Researcher: The target is a bacterial L-dopachrome isomerase: MPYLHVHTNVVVGNHTDFLTLCSQATAAALSKPESYVMVELSDQQSMLFAGSDMPLAFVELKSLGLTTGQTAALSKQISELLCEQLHIDPARIYIEFAAPERAMFGWKGGTF

The starting binder is an antibody Fv: VH: QVQLKQSDAELVKPGASVKISCKASGYNIALYSTHWVKQKPEQGLDWIGYILPALDKIKYNEKFKDKVTLTADKSSSTASMHLNSLTSEDSAVYFCKRGRSGIGYWGQGTTLTVSS VL: DILMTQSHKFMSTSVGDRVSITCKASQDVEYKLAWYQQKPGRSPKVLIYSGTSRYTGVPDRFTGSGSGTDFTLTISNVQSEDLTDYFCQQVSKDPLTFGVGTKLELK

Predicted structure:
Amino acid sequence: MPYLHVHTNVVVGNHTDFLTLCSQATAAALSKPESYVMVELSDQQSMLFAGSDMPLAFVELKSLGLTTGQTAALSKQISELLCEQLHIDPARIYIEFAAPERAMFGWKGGTF
Amino acid sequence: QVQLKQSDAELVKPGASVKISCKASGYNIALYSTHWVKQKPEQGLDWIGYILPALDKIKYNEKFKDKVTLTADKSSSTASMHLNSLTSEDSAVYFCKRGRSGIGYWGQGTTLTVSS
Amino acid sequence: DILMTQSHKFMSTSVGDRVSITCKASQDVEYKLAWYQQKPGRSPKVLIYSGTSRYTGVPDRFTGSGSGTDFTLTISNVQSEDLTDYFCQQVSKDPLTFGVGTKLELK
Repeated sequence: MPYLHVHTNVVVGNHTDFLTLCSQATAAALSKPESYVMVELSDQQSMLFAGSDMPLAFVELKSLGLTTGQTAALSKQISELLCEQLHIDPARIYIEFAAPERAMFGWKGGTF
Repeated sequence: QVQLKQSDAELVKPGASVKISCKASGYNIALYSTHWVKQKPEQGLDWIGYILPALDKIKYNEKFKDKVTLTADKSSSTASMHLNSLTSEDSAVYFCKRGRSGIGYWGQGTTLTVSS
Repeated sequence: DILMTQSHKFMSTSVGDRVSITCKASQDVEYKLAWYQQKPGRSPKVLIYSGTSRYTGVPDRFTGSGSGTDFTLTISNVQSEDLTDYFCQQVSKDPLTFGVGTKLELK
């Protein structure tokens, strides 16, 4: 059910390593099985923030049951991961969190 | 709260082996690299290497590859550095730290003294 | 290996002064440089990461500047607790390497 999408203007040297780490980090941070985690990377994107193309990222995290009580800790964890792995200053990272309605989230030919 | 607590100071004889441990709390040790740094009195700092369990990665500075073995135990949240064939040149303070870049989480240091 | 050079091993200053500590990399490290403070018997404490970004809780008097190969840590209005050791570290390429340090002393 969790879906993480990282958009960045940075070149990610090893996509498999980055995706593997993101998948495990997302599962751990949400206390969900990794078997339900989907991760997507869009690197080398044409992006601008505050008129600058210095390293930056936009992140989307969607998960059923995600609460506003969790998002501060998740924002810190995701920002630290990107700073560590991609050398992106946390001040240049936006994160959008979403908790879709179960009937609006499809899987396996149905909805939840 | 992120914290790294290292094992106590060691006094050992030349030729012996030693294990220095670094117990992590407040985060998942598997998801962050644990780096090791050597500091001799009145000298600079030497980067020893790291272990990143989530990716099954271990990397050594070439200077230390035959001296040091890095391990991590996820269940005890502990990273360890094993030093073999100790000489007086191995006498130093050893630090563990979380991550490659400066997020500011260092262990308190472990003093190793190799003496006859 | 990337050599990190701090041109002054010792620098003398007075409380209230402005001092600049330099660090030069033998290769381009972009912005991937950290500055640390270390007091005797203590572990290093990060002051600046990513070349110019002040770490949480670090006083405004500490400023990082530069990119590429030439980096500067500036301490404005030096306090007595600032009279200790400072070193840089590049985090661009393995092996990660440190400057030998600059000791800031009372004039």

Where do they meet?

Modeller: The heavy-chain loops lie across two helical stretches of the target, around Asp17 to Ala25 and Glu80 to Glu84. Light-chain residues meet the target's loops at Pro55, His87, Asp89 and Pro90. Numbering is sequential along each chain, without an antibody scheme. All structures and binding effects here are computed predictions, not laboratory measurements.

Researcher: Taking the starting design as the incumbent, what does heavy-chain L55Q + light-chain Y31A do?

Modeller: Predicted affinity is far lower. In the incumbent, Leu55 of CDR-H2 rests against target Asp17 and Thr20, while Tyr31 of CDR-L1 covers target Pro55 and His87 and hydrogen-bonds to the latter's backbone. Both substitutions remove nonpolar surface, but the variant has no reliable pose and their effects cannot be separated.

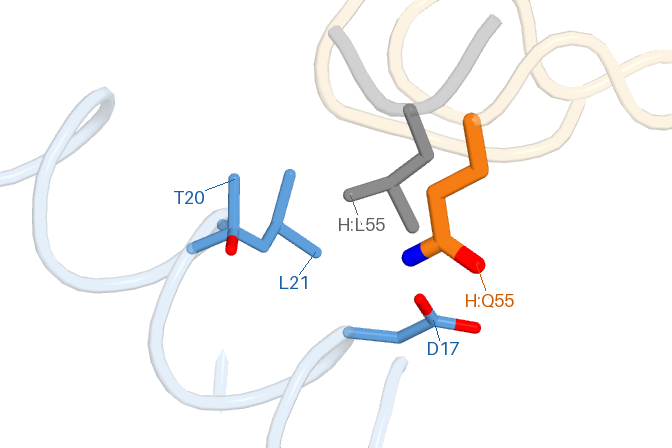
Heavy-chain L55Q, with the old side chain gray, the new one orange, and target Asp17, Thr20 and Leu21 blue. Here and below, any dashes link polar atoms that lie close in one sampled model; the text follows the consensus of the predictions, so the two can differ.

Researcher: And heavy-chain Y32F, in CDR-H1?

Modeller: Computed binding is about the same, so the incumbent stays. Tyrosine grazes target Gln77 and Glu80, whereas phenylalanine leans on Glu84. Hydrogen bonds to target Glu84 and His87 disappear elsewhere, perhaps cancelling that gain.

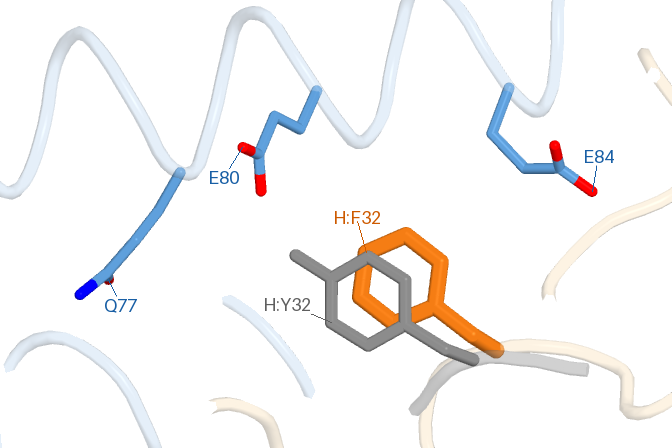
Heavy-chain Y32F with target Gln77, Glu80 and Glu84.

Researcher: What about heavy-chain L31F + A54V?

Modeller: Predicted affinity hardly moves, and neither is kept. In CDR-H1, phenylalanine retains leucine's contacts with target Gln24 and Ala25 and adds Ala28. In CDR-H2, valine trades a backbone hydrogen bond to target Gln24 for packing against Leu21 and Gln24. The extra bulk fits without evident benefit.

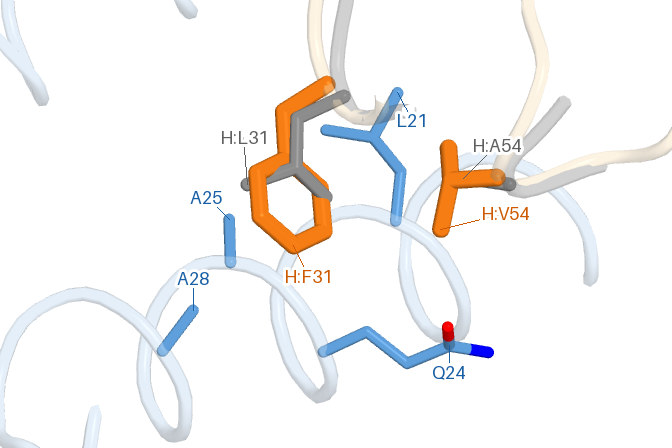
Heavy-chain L31F + A54V with target Leu21, Gln24, Ala25 and Ala28.

Researcher: How does heavy-chain L31E + L55D fare?

Modeller: It is predicted to destabilize the complex severely, leaving no dependable pose. Both leucines lie against the target helix, and carboxylates are costly to shield from water. The new Asp55 may also repel target Asp17.

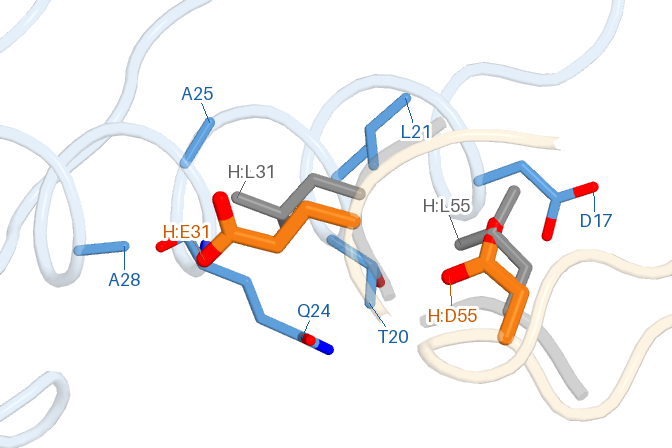
Heavy-chain L31E + L55D laid onto the incumbent's pose, with target Asp17, Thr20, Leu21, Gln24, Ala25 and Ala28.

Researcher: And heavy-chain S33F + S101T?

Modeller: Computed binding holds level, and the incumbent remains. Both serines hydrogen-bond to target Glu84. In their place, Phe33 of CDR-H1 only brushes target Gln85, and Thr101 of CDR-H3 sits against target Cys83 and His87. A new salt bridge from heavy-chain Arg98 to target Glu84 may help compensate.

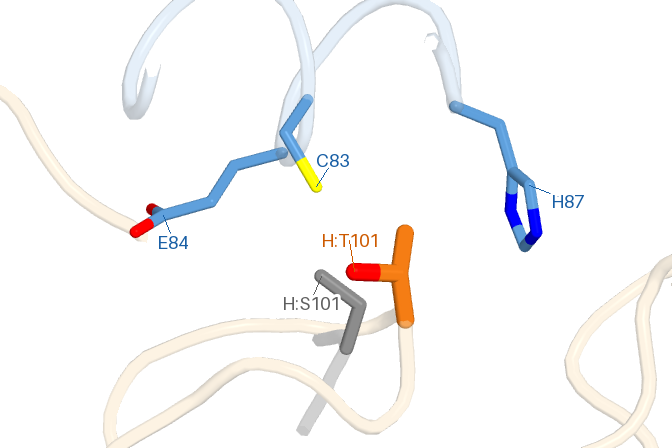
Heavy-chain S101T with target Cys83, Glu84 and His87.

Researcher: What does light-chain G51A do?

Modeller: Predicted affinity is essentially unchanged, so it is not adopted. Neither residue makes lasting contact from this CDR-L2 position. Light-chain Tyr31 loses its hydrogen bond to the target's His87 backbone, apparently at little cost.

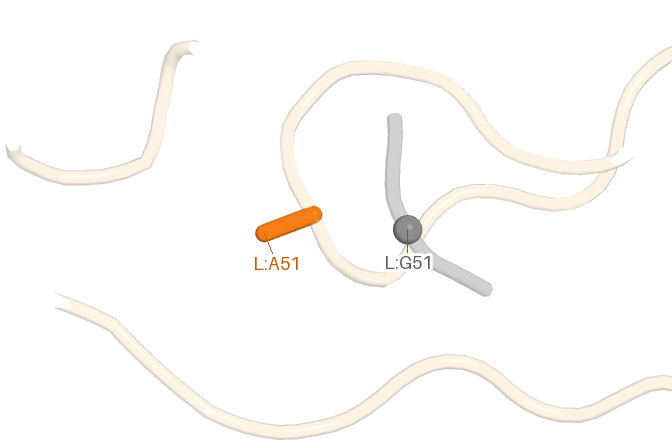
Light-chain G51A, with no target residue near enough to draw.

Researcher: And heavy-chain S33N + L55D?

Modeller: Computed binding goes down steeply. The variant cannot be placed with confidence, so what replaces serine's bond to target Glu84 and leucine's packing is unknown. Each severe loss so far includes a polar replacement for heavy-chain Leu55, which casts suspicion there without isolating it.

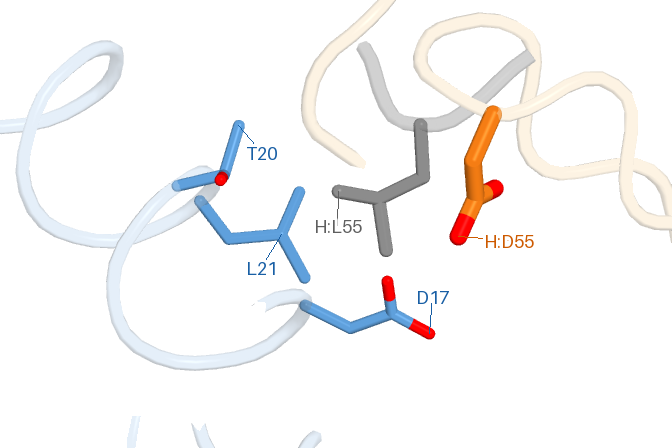
Heavy-chain L55D with target Asp17, Thr20 and Leu21.

Researcher: What about heavy-chain S33L + light-chain S53G?

Modeller: Predicted affinity is lower. Leucine loses serine's hydrogen bond to target Glu84 and finds no stable contact, while glycine in CDR-L2 gives up the bond to target Asp89. Hydroxyls suit these carboxylates. Since an earlier variant tolerates losing heavy-chain Ser33, the light-chain change may matter more, though that is only an inference.

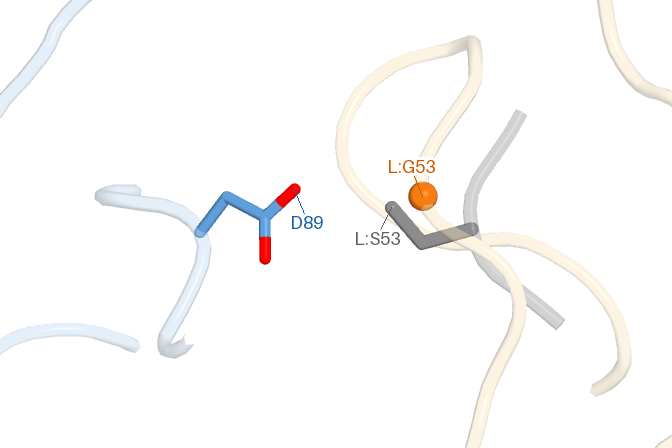
Light-chain S53G with target Asp89.

Researcher: And light-chain Y49F, in the framework?

Modeller: This is predicted to stabilize the complex and becomes the incumbent. The ring keeps its contact with target Pro90 and now also reaches Cys83. Removing the hydroxyl plausibly suits that nonpolar patch. The gain comes despite light-chain Tyr31 losing its bond to the target's His87 backbone.

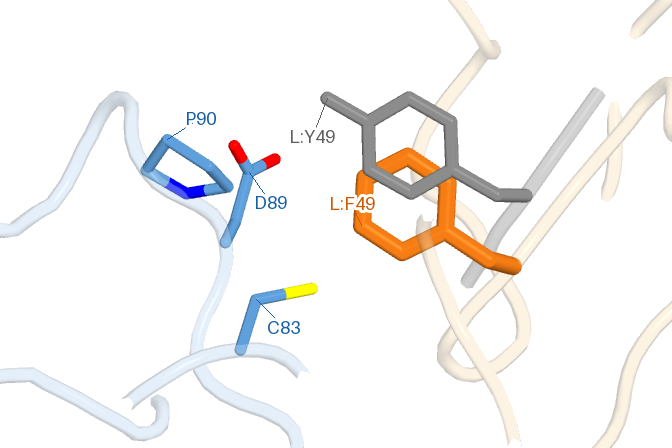
Light-chain Y49F with target Cys83, Asp89 and Pro90.

Researcher: What happens with heavy-chain K57R + Y105R?

Modeller: Computed binding goes up, and both are carried forward. Arg57 in CDR-H2 preserves lysine's salt bridge to target Asp17. In CDR-H3, Tyr105 skims target Glu80, while its replacement has no persistent contact. Elsewhere, heavy-chain Tyr32 gains packing against target Leu81 and a hydrogen bond to its backbone, and heavy-chain Ser101 settles against target Glu84. The benefit may be indirect, and neither substitution can be credited alone.

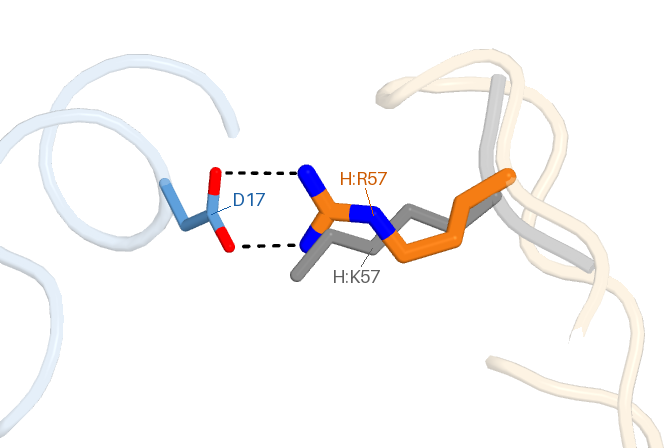
Heavy-chain K57R with target Asp17.

Researcher: And heavy-chain L55K?

Modeller: Predicted affinity is far lower than the incumbent's, and no trustworthy pose emerges. Leucine here nestles against target Asp17, Thr20 and Leu21. Lysine might seem a good partner for the aspartate, but this single substitution suggests that the position needs nonpolar packing, consistent with the glutamine and aspartate variants.

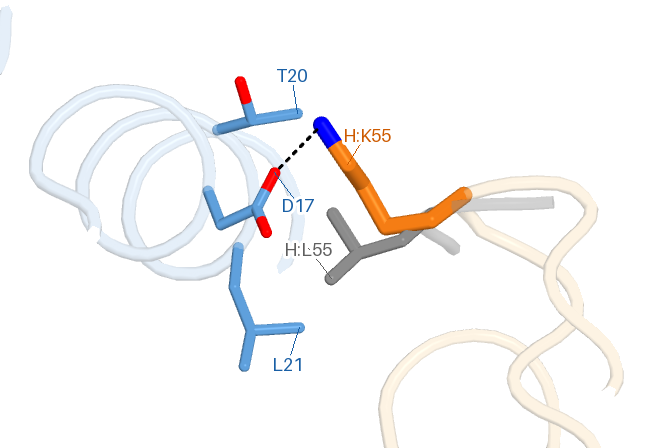
Heavy-chain L55K with target Asp17, Thr20 and Leu21.

Researcher: How about heavy-chain G99N + light-chain K32N?

Modeller: The pair is predicted to destabilize the complex greatly. In CDR-H3, asparagine presses on target Glu84, which glycine scarcely reaches, and the backbones of heavy-chain Arg100 and Ser101 lose their bonds to that glutamate. The loop may need glycine's small size or flexibility. However, the CDR-L1 asparagine also loses most of lysine's contact with target His87, so either could be responsible.

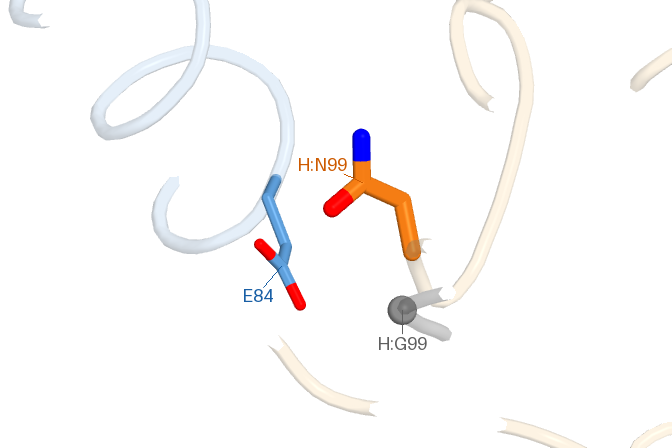
Heavy-chain G99N with target Glu84.

Researcher: And heavy-chain I103L, in CDR-H3?

Modeller: Predicted affinity is higher, making this the incumbent. Isoleucine by now touches target Cys83, whereas leucine lies along Glu80 and Glu84. Heavy-chain Ser101 lets go of target Glu84, but heavy-chain Ser33 bonds to that residue and heavy-chain Arg100 to its backbone. Moving the side chain's branch point probably lets the loops sit better on the helix.

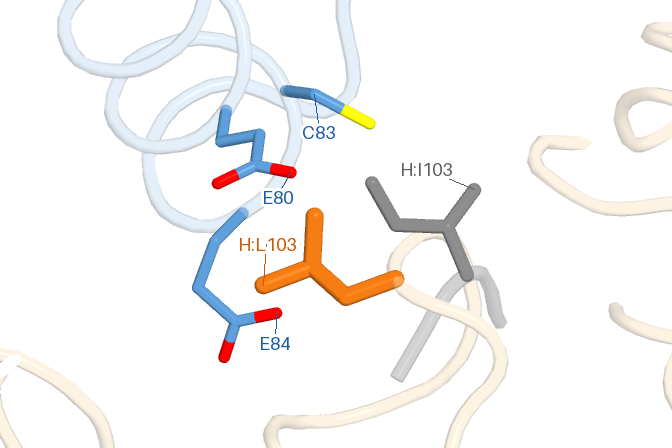
Heavy-chain I103L with target Glu80, Cys83 and Glu84.

Researcher: What does heavy-chain Y32F + light-chain F49Y do?

Modeller: Computed binding goes down. Heavy-chain Phe32 retains packing against target Glu80, Leu81 and Glu84 but loses tyrosine's hydrogen bond to the Leu81 backbone. Light-chain Tyr49 keeps target Pro90 while losing Cys83 and Asp89. Heavy-chain Arg100 also loses bonds, including its salt bridge to target Glu84. Undoing the favorable light-chain Y49F could explain the drop, so the heavy-chain hydroxyl's value remains uncertain.

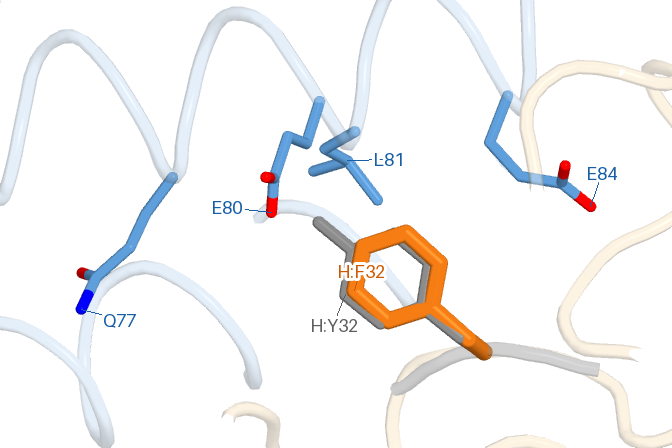
Heavy-chain Y32F with target Gln77, Glu80, Leu81 and Glu84.

Researcher: And heavy-chain R57D?

Modeller: Predicted affinity is much lower. The salt bridge to target Asp17 vanishes and aspartate finds no steady partner, likely because the two negative charges repel. Heavy-chain Tyr32 and Arg100 also lose bonds to target Leu81 and Glu84, suggesting that the disturbance spreads across the interface.

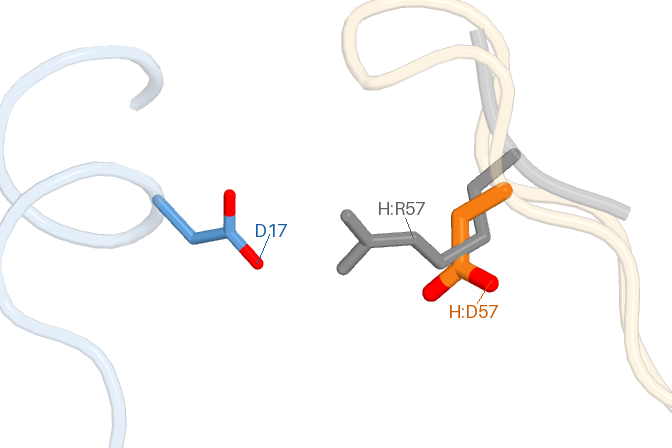
Heavy-chain R57D with target Asp17.

Researcher: Which design is best overall?

Modeller: The one carrying light-chain Y49F and heavy-chain K57R + I103L + Y105R. Its predicted affinity is far higher than the starting design's, and its interface is modelled with confidence. Its sequence is: VH: QVQLKQSDAELVKPGASVKISCKASGYNIALYSTHWVKQKPEQGLDWIGYILPALDRIKYNEKFKDKVTLTADKSSSTASMHLNSLTSEDSAVYFCKRGRSGLGRWGQGTTLTVSS VL: DILMTQSHKFMSTSVGDRVSITCKASQDVEYKLAWYQQKPGRSPKVLIFSGTSRYTGVPDRFTGSGSGTDFTLTISNVQSEDLTDYFCQQVSKDPLTFGVGTKLELK

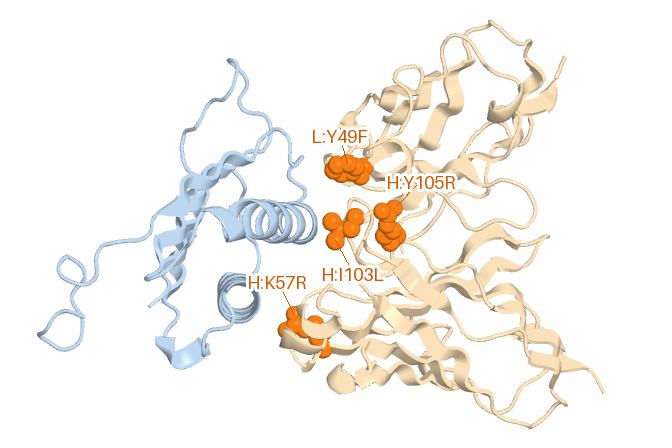
The whole final complex, with the target pale blue, the binder pale orange, and side chains that differ from the start as orange spheres.

Researcher: What does this target want from a binder?

Modeller: The predictions favor leucine at heavy-chain 55 against target Asp17, Thr20 and Leu21, with a positive side chain at heavy-chain 57 to pair with Asp17. Nearby, heavy-chain 31 accommodates leucine or phenylalanine.

Along target Glu80 to Glu84, they favor leucine over isoleucine at heavy-chain 103, supported by heavy-chain Tyr32 and salt bridges from heavy-chain Arg98 and Arg100, although no variant tests those arginines. At target Cys83 and Pro90, they prefer phenylalanine to tyrosine at light-chain 49.

They argue against polar or charged residues at heavy-chain 55 and an acid at heavy-chain 57. More tentatively, because the evidence comes from paired substitutions, they favor keeping heavy-chain Gly99 small, light-chain Lys32 against target His87, and the hydroxyl of light-chain Ser53 on target Asp89.